# A minibinder against the lectin domain of calcium up-regulated protein E

The surface covered by this binder is a patch of loops and short stretches of strand on the ricin B-type lectin domain of calcium up-regulated protein E, from Dictyostelium discoideum. It combines aromatic rings, polar side chains and a loop rich in serine and glycine.

Target sequence: KPKYSFAAKSLFKGSNNITPYYLSTSNTFQCVASESIQTWLLSDDGHIFTSSGNFVLDVSSGGYFVELVQLNSNSKTQIWTIDTTNNKIQNQGNGKYLDIDNLNIYVAPLNGNATQQWTTF

Starting binder sequence: MYLLITIELKNLKDVNDVIKAIEKEKKKEKNKDLDIKISEVKGKIIKVVVYTDKLSEKEAFEQYSKFRDAIFPFVIGKGVLKFFLMNPEN

Backbone model:
């Protein structure tokens, strides 16, 4: 599977706007914005796996957070669209976009804020 | 299985407001099957334990997530919310 990393365009280490924060894991369950870069494995059908391949990004049943869960091929909330033209990452199950507030990783409706902008590399 | 929520706020002035929001949310009828306790308040850090012995593991997971997500709006702009799904046997 191709390997990617995701850098937030709205949040940087210190005040120099050089070292971004990245989409990373905090534990086996939660994502967090981190100074530590992490790679993710992107499948052809839109699943975003942890580097181990054991878990995928999903949206919580409460609708706000991104969680790391086992693959469920019937779940549309585990399918993401990575739009490198508009620098957005959209959940296909609920239509919300990957977003950042401080170090919190969550999903929100499209809002035009820089917090929904991600560089994929 | 239980959910541990850790909230670290940027400003001490927000601690009481977030505690009030948590206490108000835990009293709602939708959370009646959950045992929700603020287990620690230390400076700008609030810890909350969410537990149930009344639901299946799948139902508990869903209810824990719904409670956490219901309190997150009170943390937006004010701090960081971390959560851990804990198994007492581990």

The 90-residue binder meets this patch mainly through its second helix, its fourth strand and the loop between them. The helix lies along the target's Ser60 to Phe65 loop, the connecting loop approaches target Asp101, and the strand runs past target Asn104, Gln30 and Asn27.

All structures and outcomes here reflect how a computer model sees the interface, and none is a laboratory measurement. Each mutant is compared with the parent sequence, meaning the best design up to that point.

## Aspartate 69 to leucine

The Leu69 mutant is predicted to lose much of its affinity. In the parent's second helix, Asp69 hydrogen-bonds to target Ser60 and to the target backbone at Gly63, Tyr64 and Phe65. Leucine is similar in size but cannot accept these bonds, which probably explains why no reliable bound arrangement emerges.

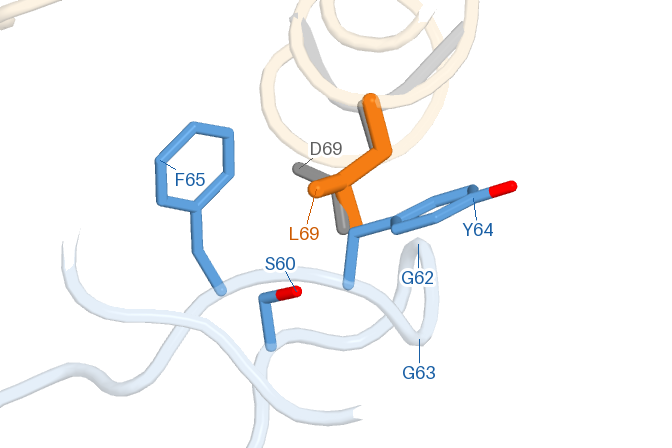
Aspartate 69 (gray) to leucine (orange), overlaid on the parent's pose, with target Ser60 and Gly62 to Phe65 in blue. These views use one predicted model apiece and draw its polar contacts as dashes; the text follows the consensus of the predictions, so the two can differ.

## Phenylalanine 83 to aspartate

Benchmarked against the parent sequence, the Asp83 mutant ranks lower for predicted binding. Phe83, in the binder's fourth strand, bonds through its backbone to target Asn27 and Gln30, while its ring rests against Phe29, Gln30, Phe65 and Glu67. The mutant cannot be placed with confidence. A carboxylate may be unwelcome among aromatic rings and close to the negative charge of target Glu67.

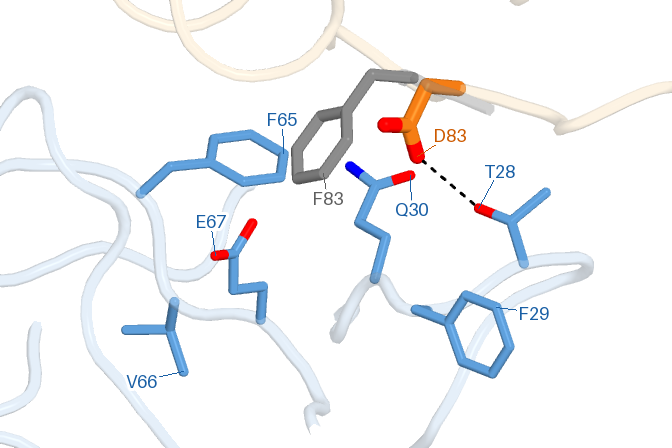
Phenylalanine 83 to aspartate, with target Phe29, Gln30, Phe65 and Glu67.

## Aspartate 69 to lysine

The expectation is that lysine at position 69 greatly weakens binding. Its long, positive side chain donates hydrogen bonds, whereas the backbone amides of the target loop presumably need an acceptor such as aspartate. The model finds no dependable pose.

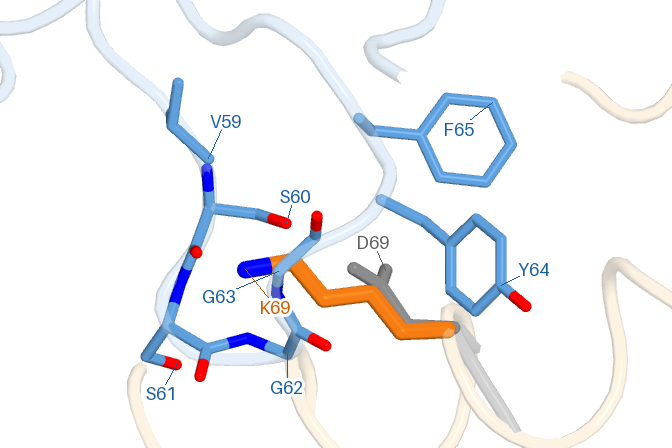
Aspartate 69 to lysine, overlaid on the parent's pose beside target Val59 to Phe65.

## Phenylalanine 61 to tyrosine and aspartate 69 to valine

In brief, the prediction for this pair is far worse. The parent's helix sets Phe61 against target Phe29 and Asp69 against the glycine-rich loop, but the mutant's placement is uncertain. Loss of the carboxylate is the likelier cause, given the earlier mutants at position 69, although the tyrosine's effect cannot be separated.

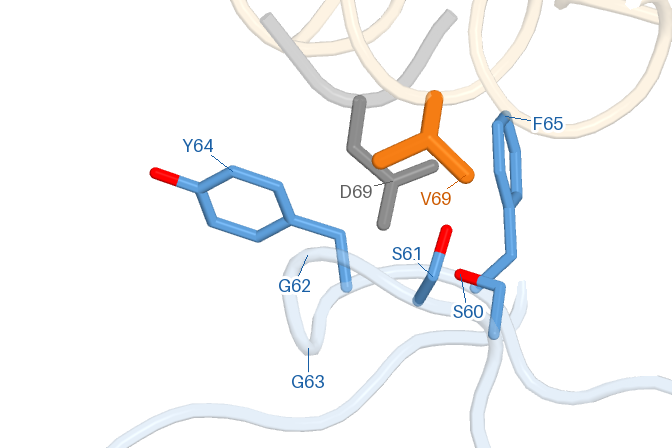
Aspartate 69 to valine, with target Ser60 to Phe65.

## Aspartate 69 to phenylalanine

The Phe69 mutant suffers a large loss of computed affinity and has no well-defined bound position. Although target Tyr64 and Phe65 are nearby, an extra aromatic ring apparently cannot compensate for aspartate's hydrogen bonds to their backbone.

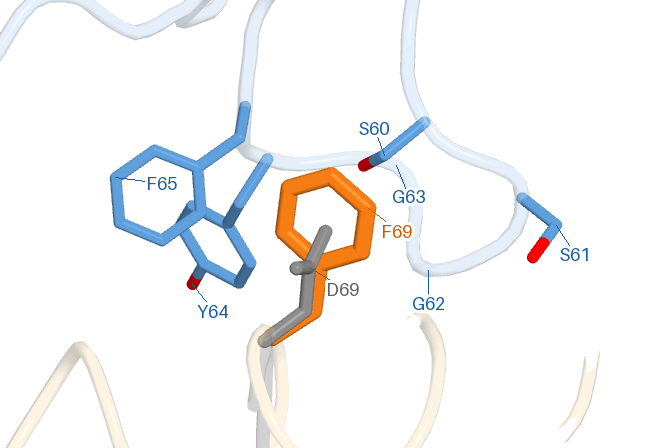
Aspartate 69 to phenylalanine, overlaid on the parent's pose beside target Ser60 to Phe65.

## Phenylalanine 61 to alanine

Set against the parent sequence, the Ala61 mutant ranks about equally for predicted binding. Packing against target Phe29 is lost, and alanine makes no consistent contact, while binder Ser65 gains hydrogen bonds to the backbone of target Ser61 and Gly62. Either the ring contributes little or the new bonds offset its loss. The substitution is not carried forward.

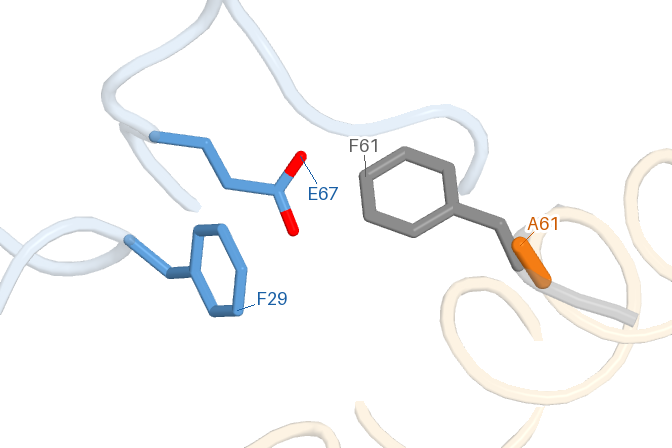
Phenylalanine 61 to alanine, with target Phe29 and Glu67.

## Glycine 77 to arginine

Arginine at position 77 is expected to weaken binding. Gly77, in the binder's connecting loop, makes a backbone hydrogen bond to target Asp101. Arginine instead forms a salt bridge with Asp101 and a backbone bond to target Asn102, and binder Lys10 and Ile76 gain contacts. However, binder Asp69 loses its hold on target Gly63 and Tyr64, suggesting that the local gains come at the expense of the helix's fit.

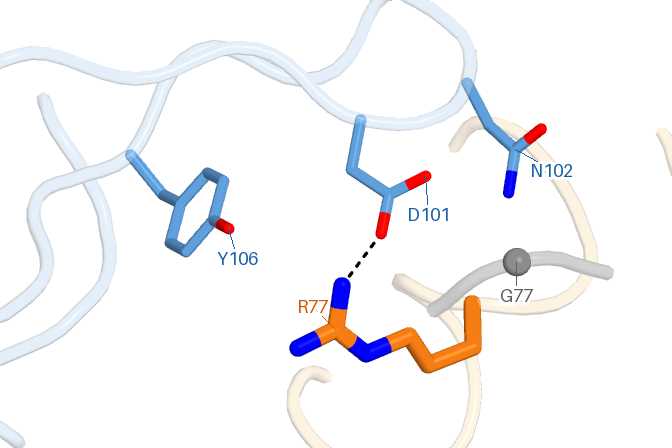
Glycine 77 to arginine, with target Asp101, Asn102 and Tyr106.

## Phenylalanine 84 to threonine

In a word, the predicted result of threonine at position 84 is better. Phenylalanine only grazes target Asn27, and threonine only grazes Asn27 and Phe29, so the contacts do not explain the gain. Threonine's general preference for strands may help. This mutant becomes the parent sequence.

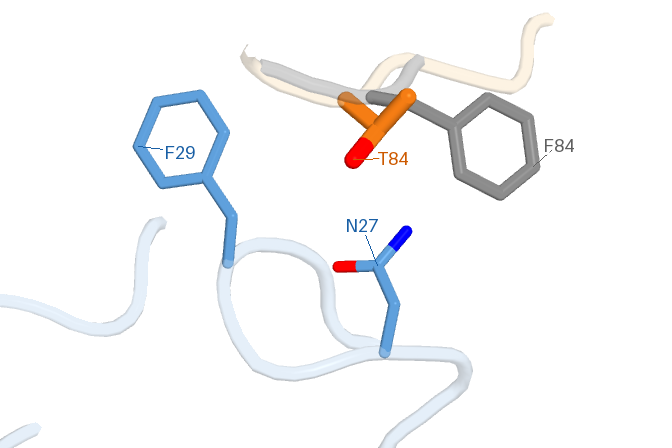
Phenylalanine 84 to threonine, with target Asn27 and Phe29.

## Phenylalanine 61 to lysine and phenylalanine 83 to serine

The double mutant is predicted to gain a great deal of affinity. Lys61 merely brushes target Phe29, where phenylalanine packed. Ser83 gives up the ring's packing, keeps the backbone bonds to target Asn27 and Gln30, and adds a side-chain hydrogen bond to Gln30.

Target Phe29 also acquires new partners: binder Leu3 and binder Tyr64 pack against it, and binder Arg68 bonds to its backbone. Binder Lys66 loses contact with target Gly62. Removing the bulky rings may let the binder settle around Phe29, though neither substitution can be credited alone. Both join Thr84 in the parent sequence.

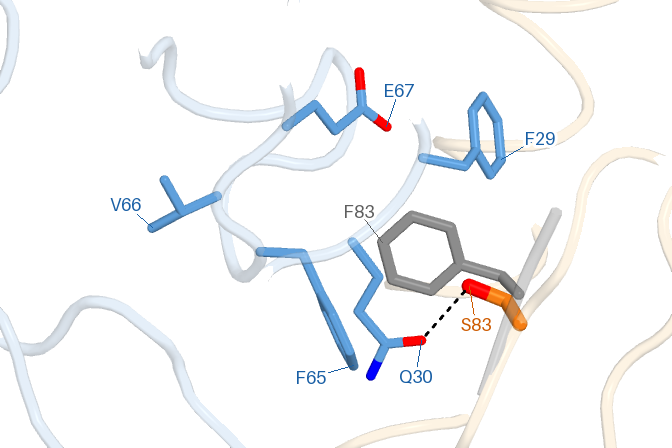
Phenylalanine 83 to serine, with target Phe29, Gln30, Phe65 and Glu67.

## Lysine 10 to threonine

Compared with the parent sequence, the Thr10 mutant ranks about the same for modelled binding. Lys10, in a binder loop, hydrogen-bonds to target Asn102, which threonine scarcely reaches. That bond seems to be worth little, as is common for flexible surface side chains. The parent keeps lysine.

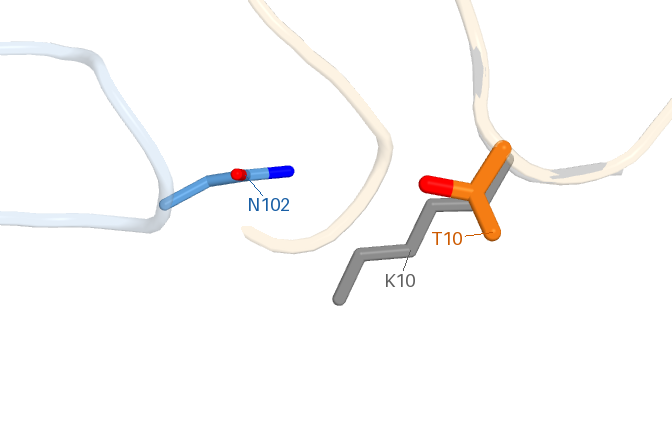
Lysine 10 to threonine, with target Asn102.

## Serine 83 to asparagine

The prediction is that asparagine at position 83 sharply weakens binding. It retains serine's hydrogen bonds to target Asn27 and Gln30, so the local contacts do not account for the drop. Despite some gains elsewhere, binder Tyr64 stops packing against target Phe29, binder Arg68 loses its bond to that residue's backbone, and binder Lys66 leaves target Ser61. The larger side chain may prevent the close seating that serine allows.

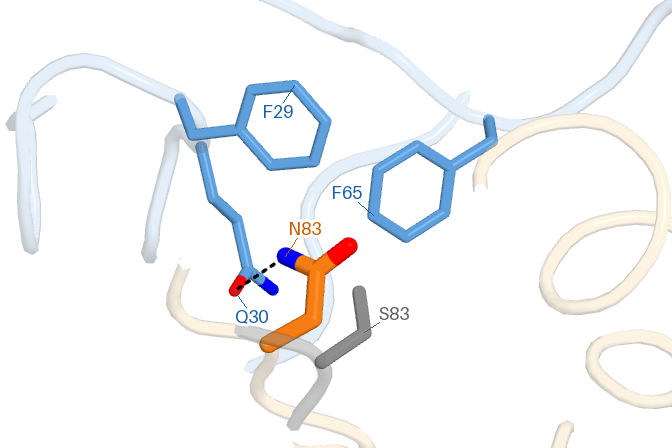
Serine 83 to asparagine, with target Phe29, Gln30 and Phe65.

## Phenylalanine 72 to aspartate

Summed up, the computed outcome for Asp72 is far worse. Phe72 projects from the second helix into a site formed by target Tyr64, Phe65, Asn104 and Tyr106. With aspartate, no convincing complex is obtained, probably because a small charged group neither fills this largely aromatic site nor sheds its water readily.

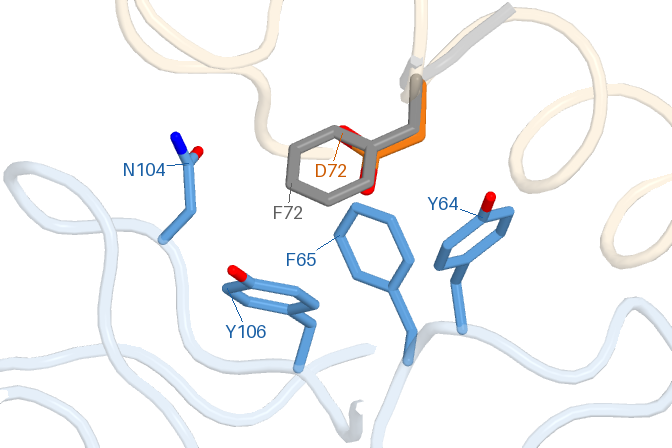
Phenylalanine 72 to aspartate, overlaid on the parent's pose beside target Tyr64, Phe65, Asn104 and Tyr106.

## Aspartate 69 to isoleucine

The Ile69 mutant loses much of its predicted affinity, and its docking is unresolved. Isoleucine has no polar group to offer target Ser60 or the loop backbone. The improved parent appears to depend on aspartate just as the starting design does.

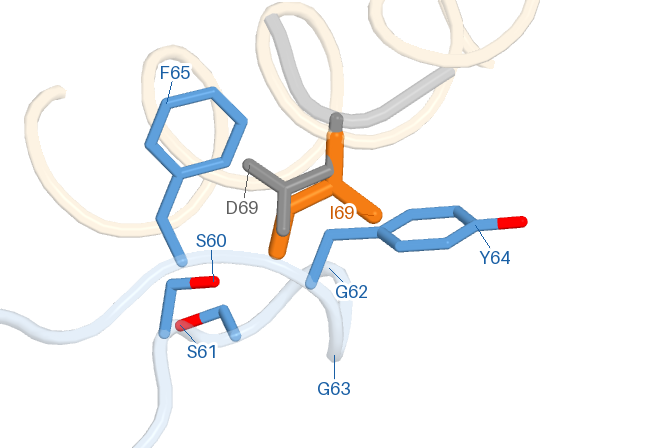
Aspartate 69 to isoleucine, overlaid on the parent's pose beside target Ser60 to Phe65.

## Phenylalanine 72 to methionine

Benchmarked against the parent sequence, the Met72 mutant ranks lower for computed binding. Methionine still lies against target Tyr64, Phe65 and Asn104 but no longer against Tyr106. New packing by binder Ile76 and Ser65 does not make up the difference. The penalty is milder than with aspartate, suggesting that a flexible hydrophobic chain does part of the ring's job.

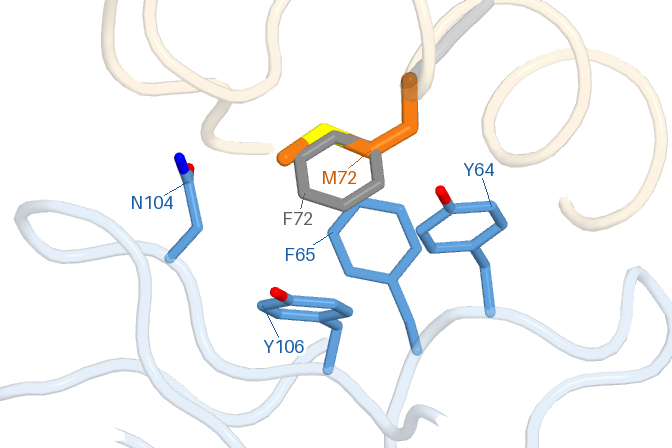
Phenylalanine 72 to methionine, with target Tyr64, Phe65, Asn104 and Tyr106.

## Threonine 84 to lysine

Lysine at position 84 is expected to strengthen binding. Like threonine, it makes only glancing contact with target Asn27. The changes lie in the binder's helix, where Lys66 now packs against target Gly62 and Asp69 against target Phe65, while binder Ser65 and Arg68 lose their polar links to target Glu67. This exchange offers no clear explanation for the gain. Lys84 enters the parent sequence.

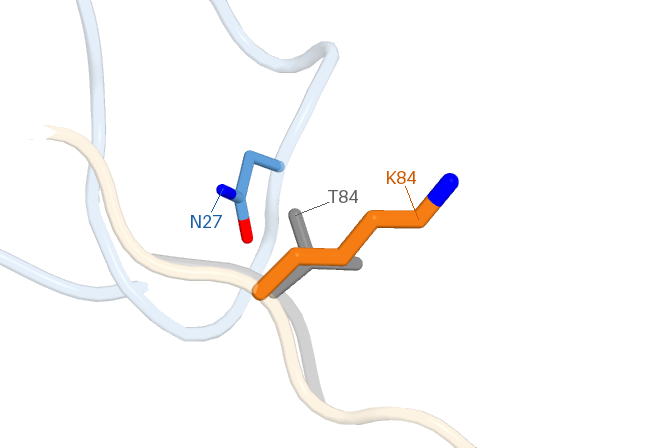
Threonine 84 to lysine, with target Asn27.

## Aspartate 69 to tryptophan

Put briefly, the prediction for Trp69 is much worse. No trustworthy pose replaces the parent's close fit between aspartate and the target loop. The indole lacks the carboxylate's accepting oxygens, and its bulk probably adds to the difficulty.

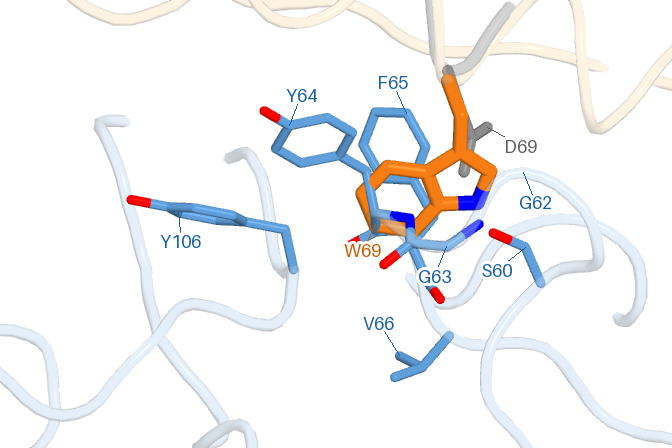
Aspartate 69 to tryptophan, overlaid on the parent's pose beside target Ser60, Gly62 to Val66 and Tyr106.

## Serine 65 to lysine

The Lys65 mutant is predicted to keep about the same affinity. In the binder's helix, Ser65 bonds to the backbone of target Ser61 and Gly62. Lysine instead lies against target Phe29 and Glu67, forming a salt bridge with the latter, while nearby helix residues gain hydrogen bonds and lose packing. The trade seems even, and serine is retained.

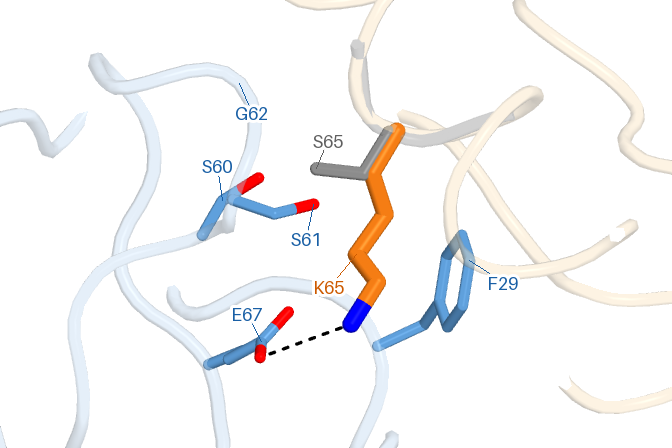
Serine 65 to lysine, with target Phe29, Ser60 to Gly62 and Glu67.

## Leucine 81 to lysine

Relative to the parent sequence, the Lys81 mutant ranks far lower for predicted binding. Leu81, in the fourth strand, rests on target Phe65 while its backbone bonds to target Gln30 and Asn104. The mutant has no reliable placement. Burying a charge against the ring is probably costly and may also disturb the backbone bonds.

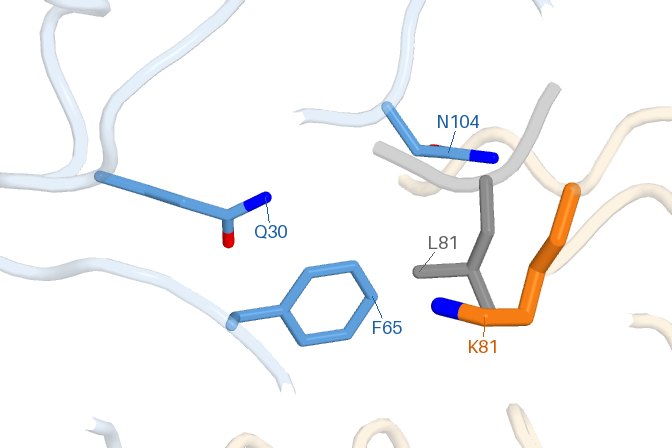
Leucine 81 to lysine, with target Gln30, Phe65 and Asn104.

## The resulting design

The best design carries phenylalanine 61 to lysine, phenylalanine 83 to serine and phenylalanine 84 to lysine. It ranks far above the starting design for predicted binding, and its interface is modelled with confidence.

Final binder sequence: MYLLITIELKNLKDVNDVIKAIEKEKKKEKNKDLDIKISEVKGKIIKVVVYTDKLSEKEAKEQYSKFRDAIFPFVIGKGVLKSKLMNPEN

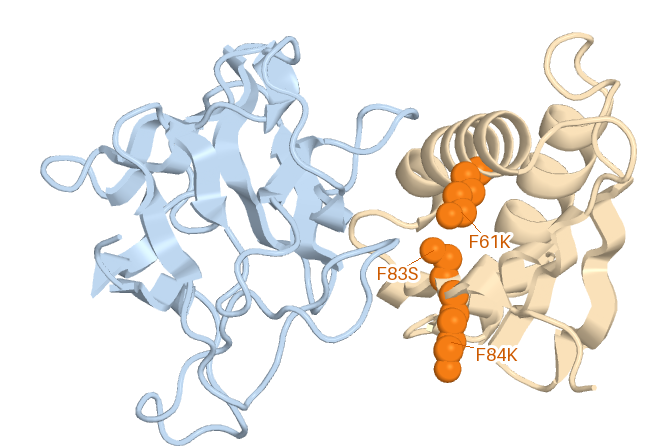
The whole final complex, with the target pale blue, the binder pale orange and the side chains that differ from the start as orange spheres.

## What this target wants from a binder

The predictions favor an interface carried by binder Asp69, Phe72 and Leu81. Position 69 calls for a short hydrogen-bond acceptor facing the target's Ser60 to Phe65 loop, and every aliphatic, aromatic or positive replacement tried fares far worse. Position 72 favors an aromatic ring that reaches target Tyr64, Phe65 and Tyr106, and position 81 a hydrophobic side chain against target Phe65. The charged replacements tried at these two positions are strongly disfavored.

The fourth strand supplies backbone hydrogen bonds to target Asn27, Gln30 and Asn104. The predictions favor a small polar serine at position 83, in combination with Lys61, and disfavor aspartate or asparagine there. At position 84, lysine is preferred to threonine and threonine to phenylalanine, despite little direct contact. Glycine is preferred to arginine at position 77, while positions 10 and 65 tolerate the substitutions tried.

An added salt bridge does not by itself improve predicted binding on this surface. The favored designs keep Asp69 seated in the target loop, the aromatic site filled and the binder closely fitted around target Phe29.